The starting design was a 77-residue minibinder, modelled with its first strand paired against a strand of the target, a bacterial BolA family transcriptional regulator.

Target sequence: MYREPRGSVTRAGVNPEEMQKRIETAIPGASARVEGADRHFSAVVVAPAFEGRTRVEQHQMIYALFREEMASEEVHALALRTCTPAEREKETQNVAGHP

Starting binder sequence: SSKPTEPFEMTFFLKYPKNRRRAEQLLRALENGDAAAFTALIYELGFGIPKDARLLSHEVERDGDLVTIEAEFEVPV

Predicted starting complex, target first:
Amino acid sequence: MYREPRGSVTRAGVNPEEMQKRIETAIPGASARVEGADRHFSAVVVAPAFEGRTRVEQHQMIYALFREEMASEEVHALALRTCTPAEREKETQNVAGHP
Amino acid sequence: SSKPTEPFEMTFFLKYPKNRRRAEQLLRALENGDAAAFTALIYELGFGIPKDARLLSHEVERDGDLVTIEAEFEVPV
Repeated sequence: MYREPRGSVTRAGVNPEEMQKRIETAIPGASARVEGADRHFSAVVVAPAFEGRTRVEQHQMIYALFREEMASEEVHALALRTCTPAEREKETQNVAGHP
Repeated sequence: SSKPTEPFEMTFFLKYPKNRRRAEQLLRALENGDAAAFTALIYELGFGIPKDARLLSHEVERDGDLVTIEAEFEVPV
């Protein structure tokens, strides 16, 4: 009778640091910031791989990395925001360069 | 003086059986056009949106036992 017990240690499941590393390893050039606890996580991801893709496609690229954890209930909710480097650069220019 | 706002978009992936109560509350707020209630619930869930975020638009999809909510917000800059 094997069932992984509900543990207090998130290393067996997911945690923000391991999720960030998975995203940055799987998506070339990606920079991810992940926050969360208690199986509810959010991530902001910037990657050149998002250029030319719809928002749905970009978010599905990230969601796909955690599909198993959603199925195993190690992740109950995932909130995603994505940017291209061009969108990130435009944000920086707006802050720094407006008269 | 009045400040400009900046839009941003998020997608929420919610495992429906485990989040049934929360998903129903969120979807009901959207169905009722209660953007403030929706945003407050998202904030209470700890997804890291600003308190002053305002919902501009949304789309909801169901795919099996997954509820996906695509949302556009605006925040004061």

Binder Thr11, Phe13 and Lys15 formed backbone hydrogen bonds with target Leu80, Leu78 and His76, respectively. The Phe13 ring lay against target Tyr63, Leu78 and Leu80, while binder Met10, Phe12, Leu14 and Phe47 together covered target Ala77 and Ala79. Salt bridges joined binder Glu9 to target Arg55 and binder Lys18 to target Glu73. All structures and outcomes came from computation, and none was measured experimentally.

The first candidate changed binder phenylalanine 13 to asparagine, asparagine 19 to glutamine and lysine 51 to proline, producing much weaker predicted binding. No reliable pose emerged. Losing the ring, or disturbing the hydrogen bonds from Asn19 to target His40 and His76, could have been responsible, as could a proline in a loop. The swaps were not separated, and the start remained the working design.

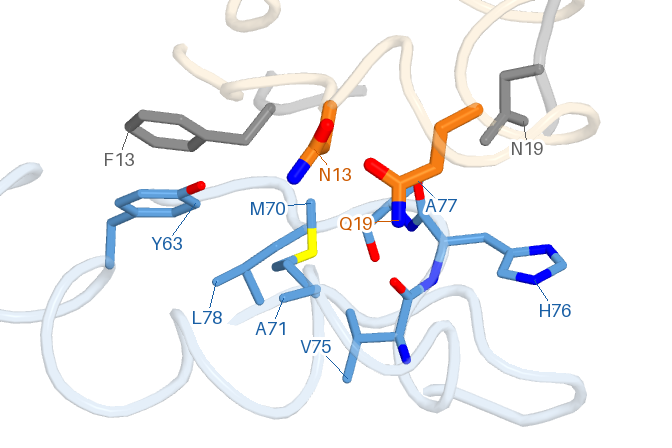
Phenylalanine 13 to asparagine and asparagine 19 to glutamine, overlaid on the earlier pose, with old side chains gray, new ones orange and target residues, including Tyr63, His76 and Leu78, blue. Dashes in these pictures mark polar contacts in a single prediction; the text goes by what most predictions agree on, which may be fewer bonds.

With leucine 66 to phenylalanine, in the binder's third strand, the computed verdict was an equivalent binder. Leucine had rested on target Tyr63, whereas the ring reached target Met70 and Ala71. One hydrophobic contact apparently substituted for another, and leucine was retained.

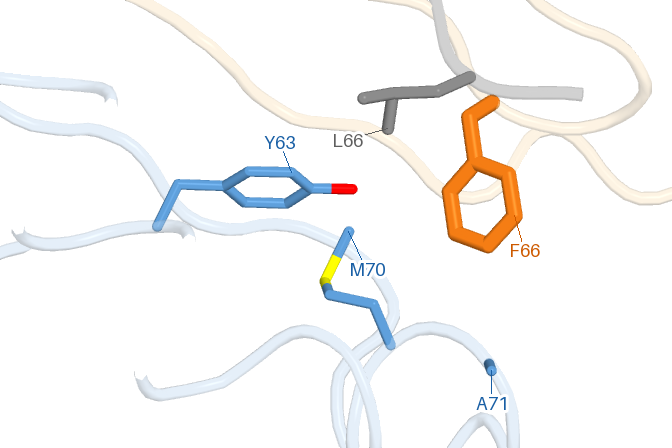
Leucine 66 to phenylalanine, beside target Tyr63, Met70 and Ala71.

The candidate combining glutamate 6 to arginine, phenylalanine 13 to tyrosine and leucine 45 to methionine behaved as an improved binder in the model. Binder Glu6 had sat near the like-charged target Glu91, with which Arg6 now formed a salt bridge. Tyr13 still lay against target Tyr63 and Leu80, and Met45, like the leucine, only grazed target His40. Turning repulsion into attraction was a plausible cause, though not an isolated one. All three swaps were carried forward.

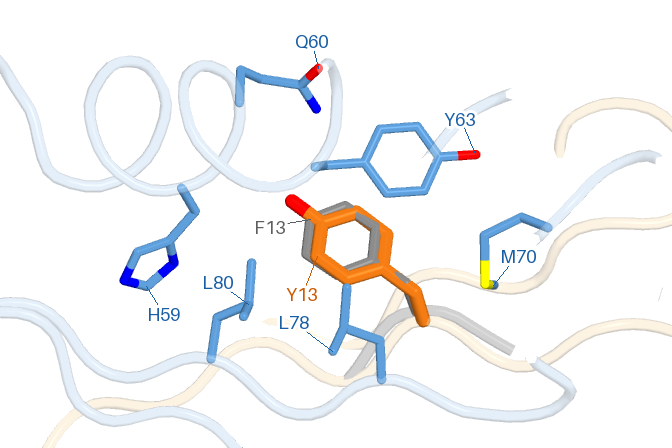
Phenylalanine 13 to tyrosine, among target Gln60, Tyr63, Leu78 and Leu80.

For the binder carrying phenylalanine 8 to valine and lysine 18 to arginine, predicted association was favored over the working design. Val8 made less contact with target Arg81 than the ring had. In the binder's first helix, Arg18 stayed against target Glu73 and His76 and restored the Glu73 salt bridge, which had lapsed in the working design. Either swap could have helped, and both were kept.

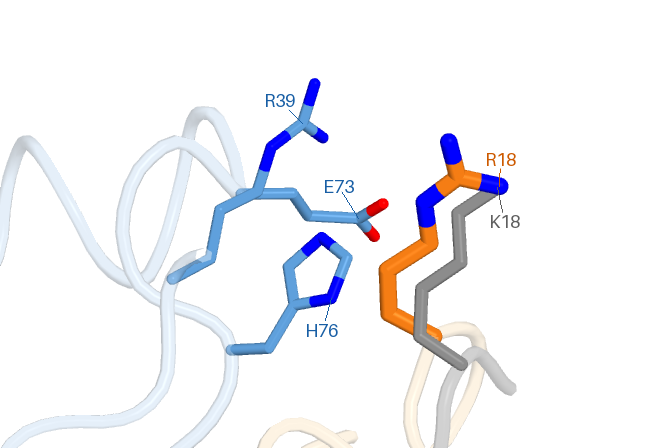
Lysine 18 to arginine, near target Arg39, Glu73 and His76.

Changing binder leucine 66 to alanine greatly loosened the modelled grip. Alanine no longer reached target Tyr63, and binder Tyr13 traded contact with target Leu80 for Met70. Since phenylalanine had been tolerated, hydrophobic bulk here may have helped position neighboring side chains. The swap was discarded.

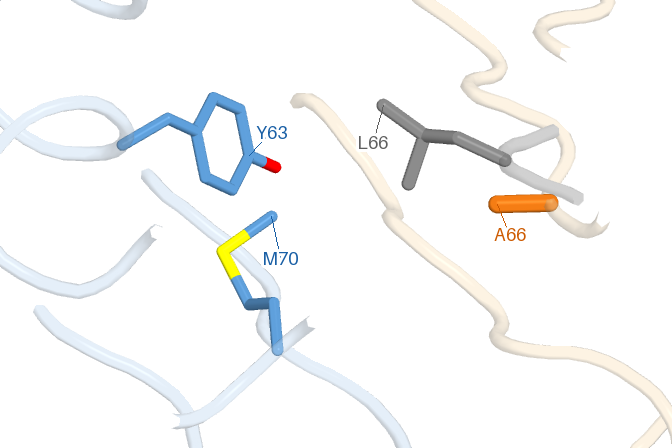
Leucine 66 to alanine, beside target Tyr63 and Met70.

The binding prediction for phenylalanine 12 to tyrosine was essentially no change. Either ring on the binder's first strand covered target Ala79, and the hydroxyl found no partner on the target. Binder Leu66 slipped off target Tyr63 without evident cost. The working design kept phenylalanine.

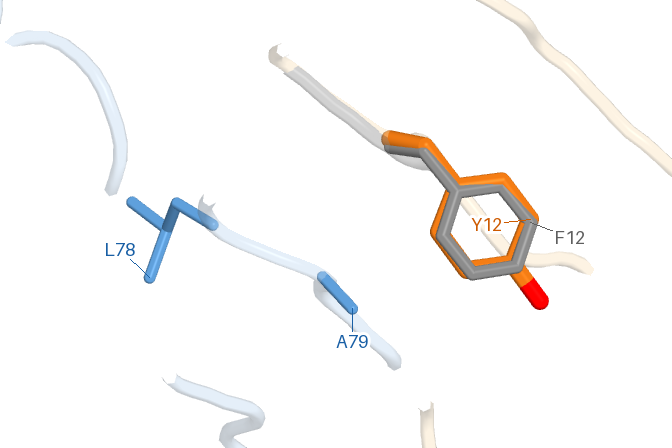
Phenylalanine 12 to tyrosine, with target Leu78 and Ala79.

Swapping binder tyrosine 13 to aspartate produced far weaker predicted binding. The ring had lain against target Tyr63 and Leu80, whereas the aspartate candidate could not be placed with confidence and was dropped. A short, charged side chain would probably leave this nonpolar surface uncovered and be costly to remove from water.

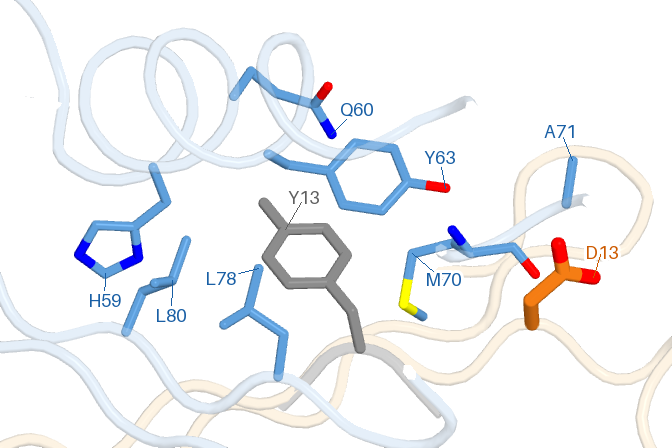
Tyrosine 13 to aspartate, overlaid on the earlier pose near target Tyr63, Leu78 and Leu80.

For proline 17 to arginine, in the binder's first helix, the computed verdict was a greatly improved binder. The contacts did not explain it: proline had only brushed target Glu73, and arginine made no lasting contact with the target. Removing proline may have let the neighboring backbone settle more favorably. Arg17 joined the working design.

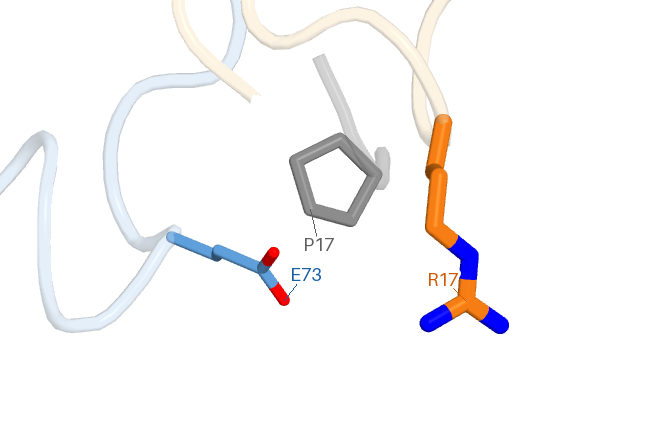
Proline 17 to arginine, with target Glu73.

The candidate with phenylalanine 12 to isoleucine and lysine 15 to glutamate behaved as a severely compromised binder in the model. Ile12 only skimmed target Ala79, which the ring had covered. Glu15 kept its backbone pairing but lost lysine's hydrogen bond to the target Met70 backbone and its packing against target Glu73 and His76. Poorer coverage and a negative charge near Glu73 could both have contributed, and neither swap was kept.

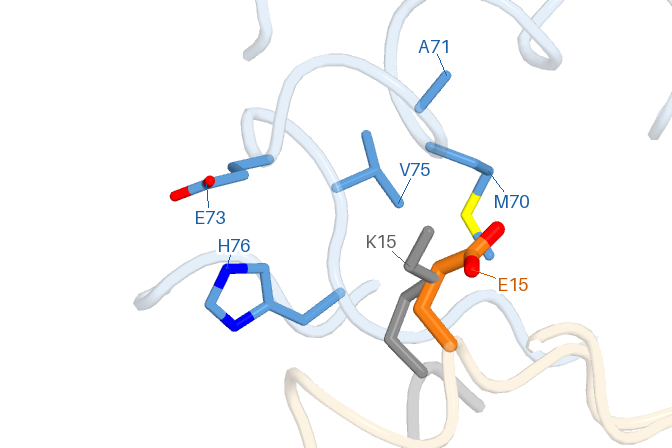
Lysine 15 to glutamate, near target Met70, Glu73 and His76.

With binder arginine 6 changed to leucine, tyrosine 13 to aspartate and glutamate 70 to lysine, predicted association was strongly disfavored relative to the working design. No dependable pose was found. Leucine could not form the salt bridge to target Glu91, while Glu70 had scarcely met target Val56. Asp13 had been damaging alone and may have sufficed here. The candidate was set aside.

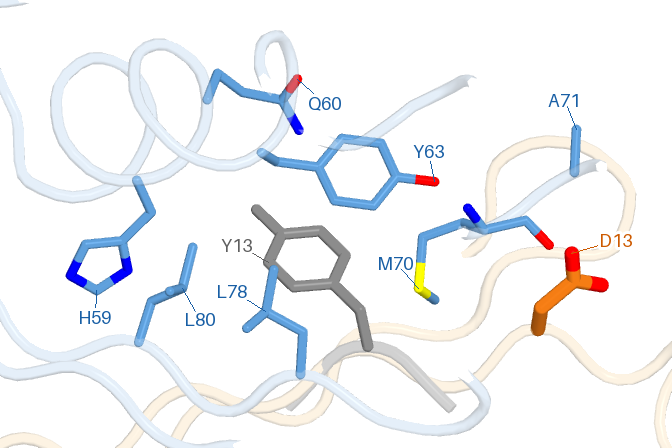
Tyrosine 13 to aspartate, laid onto the earlier pose beside target Gln60, Tyr63 and Leu80.

Reverting binder tyrosine 13 to phenylalanine and arginine 18 to lysine left the modelled grip about as it was. Phe13 lacked tyrosine's hydrogen bond to target Gln60 but still met target Tyr63 and Leu80, and Lys18 preserved the salt bridge to target Glu73. The ring and the positive charge thus seemed to matter more than the exact residues. The working design was unchanged.

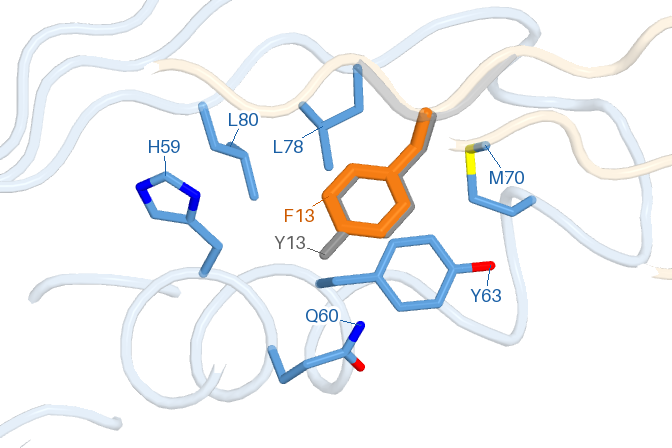
Tyrosine 13 to phenylalanine, among target Gln60, Tyr63, Leu78 and Leu80.

The binding prediction for methionine 10 to valine, tyrosine 13 to aspartate and arginine 18 to lysine was a large loss. Binder Met10 had spanned target Ala79, Leu80 and Arg81, but without a trustworthy pose the shorter valine could not be assessed. Lys18 had just been tolerated, and Asp13 was again the likeliest cause. None of the swaps was adopted.

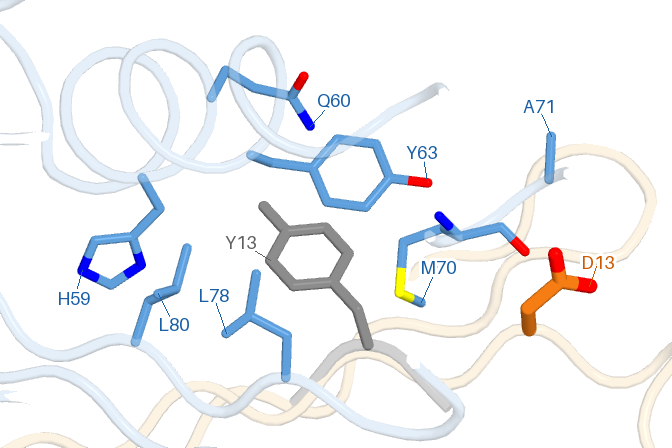
Tyrosine 13 to aspartate, superimposed on the earlier pose with target Tyr63, Met70 and Leu78.

Shortening binder glutamate 9 to aspartate left predicted binding essentially unaltered. Both acids lay against target Arg55 and formed a salt bridge with it, suggesting that the flexible arginine could accommodate either length. Glutamate stayed.

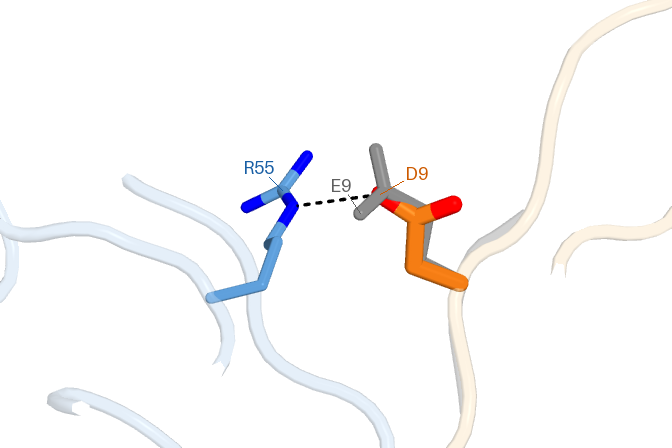
Glutamate 9 to aspartate, beside target Arg55.

When tyrosine 13 to aspartate was applied alone to the working design, now carrying Arg17, the computed verdict was a severely impaired binder. Tyrosine's contacts with target Gln60, Tyr63, Leu78 and Leu80 gave way to an uncertain pose. The benefit of Arg17 evidently could not offset this swap, which was rejected.

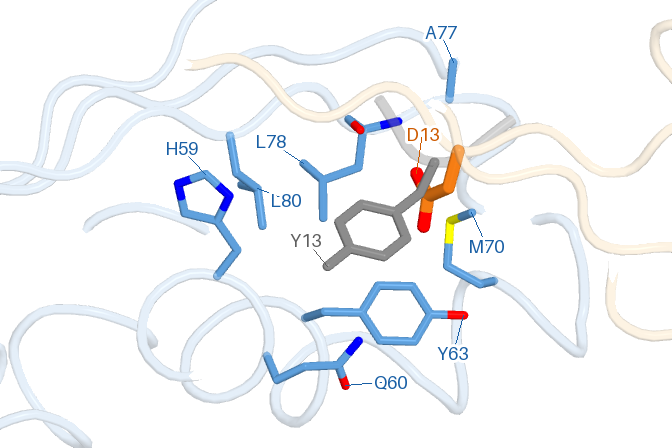
Tyrosine 13 to aspartate, overlaid on the earlier pose among target Gln60, Tyr63, Leu78 and Leu80.

The candidate with glutamate 70 to arginine behaved in the model much like the working design. On the binder's third strand, glutamate had grazed target Val56, and arginine added only a light touch on target Gln60. The position seemed too peripheral for charge reversal to matter, and glutamate was retained.

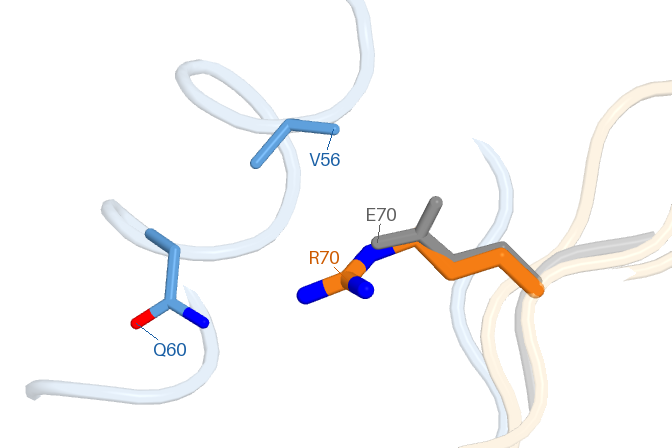
Glutamate 70 to arginine, near target Val56 and Gln60.

For the binder carrying tyrosine 13 to arginine and leucine 14 to isoleucine, predicted association was disfavored relative to the working design. Arg13 kept the backbone pairing and lay against target Tyr63 and Met70, but no longer covered target Leu78 and Leu80. Ile14 made less contact with target Ala77 than leucine had. Arginine's long hydrocarbon segment may have partly replaced the ring, consistent with a milder loss than aspartate caused. Neither swap was carried forward.

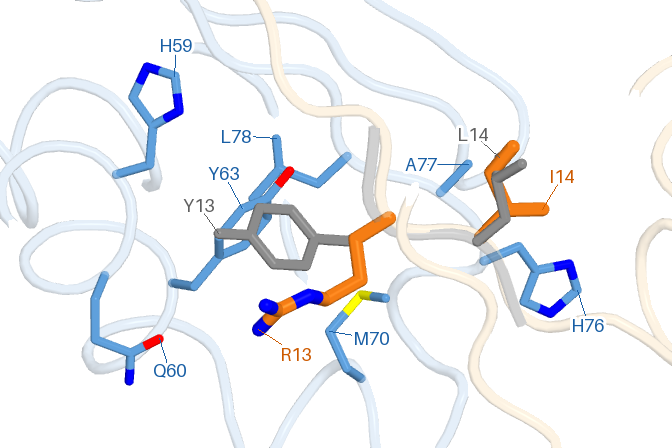
Tyrosine 13 to arginine and leucine 14 to isoleucine, with target Tyr63, Met70, Ala77 and Leu78.

Changing binder threonine 11 to glutamine, asparagine 19 to phenylalanine and leucine 66 to aspartate sharply loosened the modelled grip. Gln11 lost threonine's hydrogen bond to target His59. Phe19 replaced hydrogen bonds to target His40 and the His76 backbone with simple packing, and Asp66 lost leucine's light contact with target Tyr63 and Met70. Missing hydrogen bonds and lost hydrophobic bulk were both plausible causes, and the candidate was discarded.

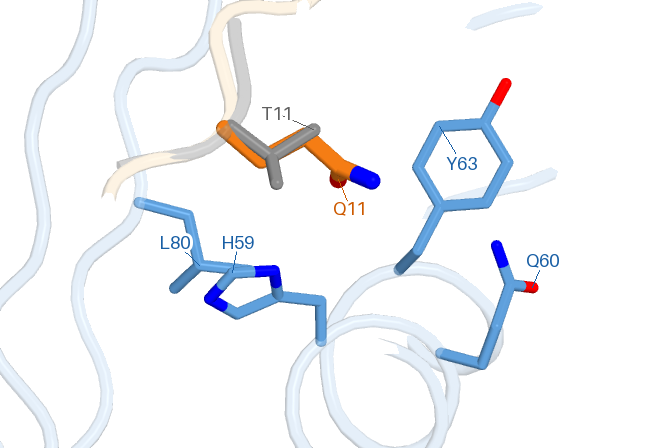
Threonine 11 to glutamine, near target His59, Gln60, Tyr63 and Leu80.

The best design overall carried glutamate 6 to arginine, phenylalanine 8 to valine, phenylalanine 13 to tyrosine, proline 17 to arginine, lysine 18 to arginine and leucine 45 to methionine. It was predicted to bind far better than the start, through a confidently modelled interface.

Final binder sequence: SSKPTRPVEMTFYLKYRRNRRRAEQLLRALENGDAAAFTALIYEMGFGIPKDARLLSHEVERDGDLVTIEAEFEVPV

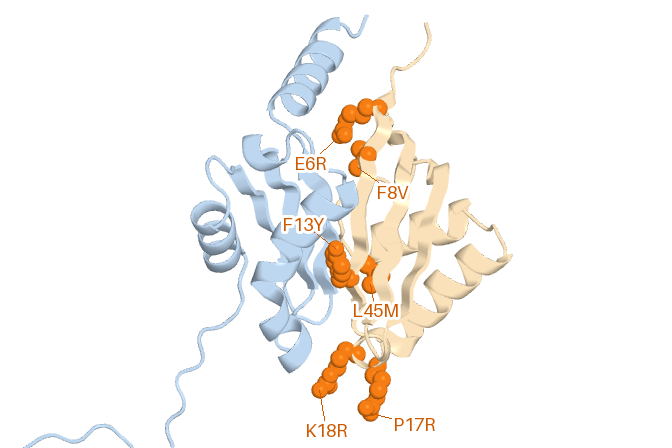
The whole final complex, with the target pale blue, the binder pale orange and the side chains that differ from the start as orange spheres.

Overall, the predictions favored a binder strand paired through positions 11, 13 and 15 with target Leu80, Leu78 and His76. The clearest side-chain preferences were an aromatic ring at binder position 13, facing target Tyr63 and Leu80, a bulky hydrophobic residue at 66, and arginine over proline at 17. Either phenylalanine or tyrosine served at 12, over target Ala79, and either acid at 9, beside target Arg55.

More tentatively, since the evidence came from combined swaps, the predictions favored positive residues at binder position 6, near target Glu91, and at 15 and 18, near target Glu73. They also favored keeping binder Met10 and Leu14 for packing and Thr11 and Asn19 for hydrogen bonds. The changes to avoid were, above all, aspartate at binder position 13 and alanine at 66, and probably also asparagine or arginine at 13 and an acid at 15 or 66.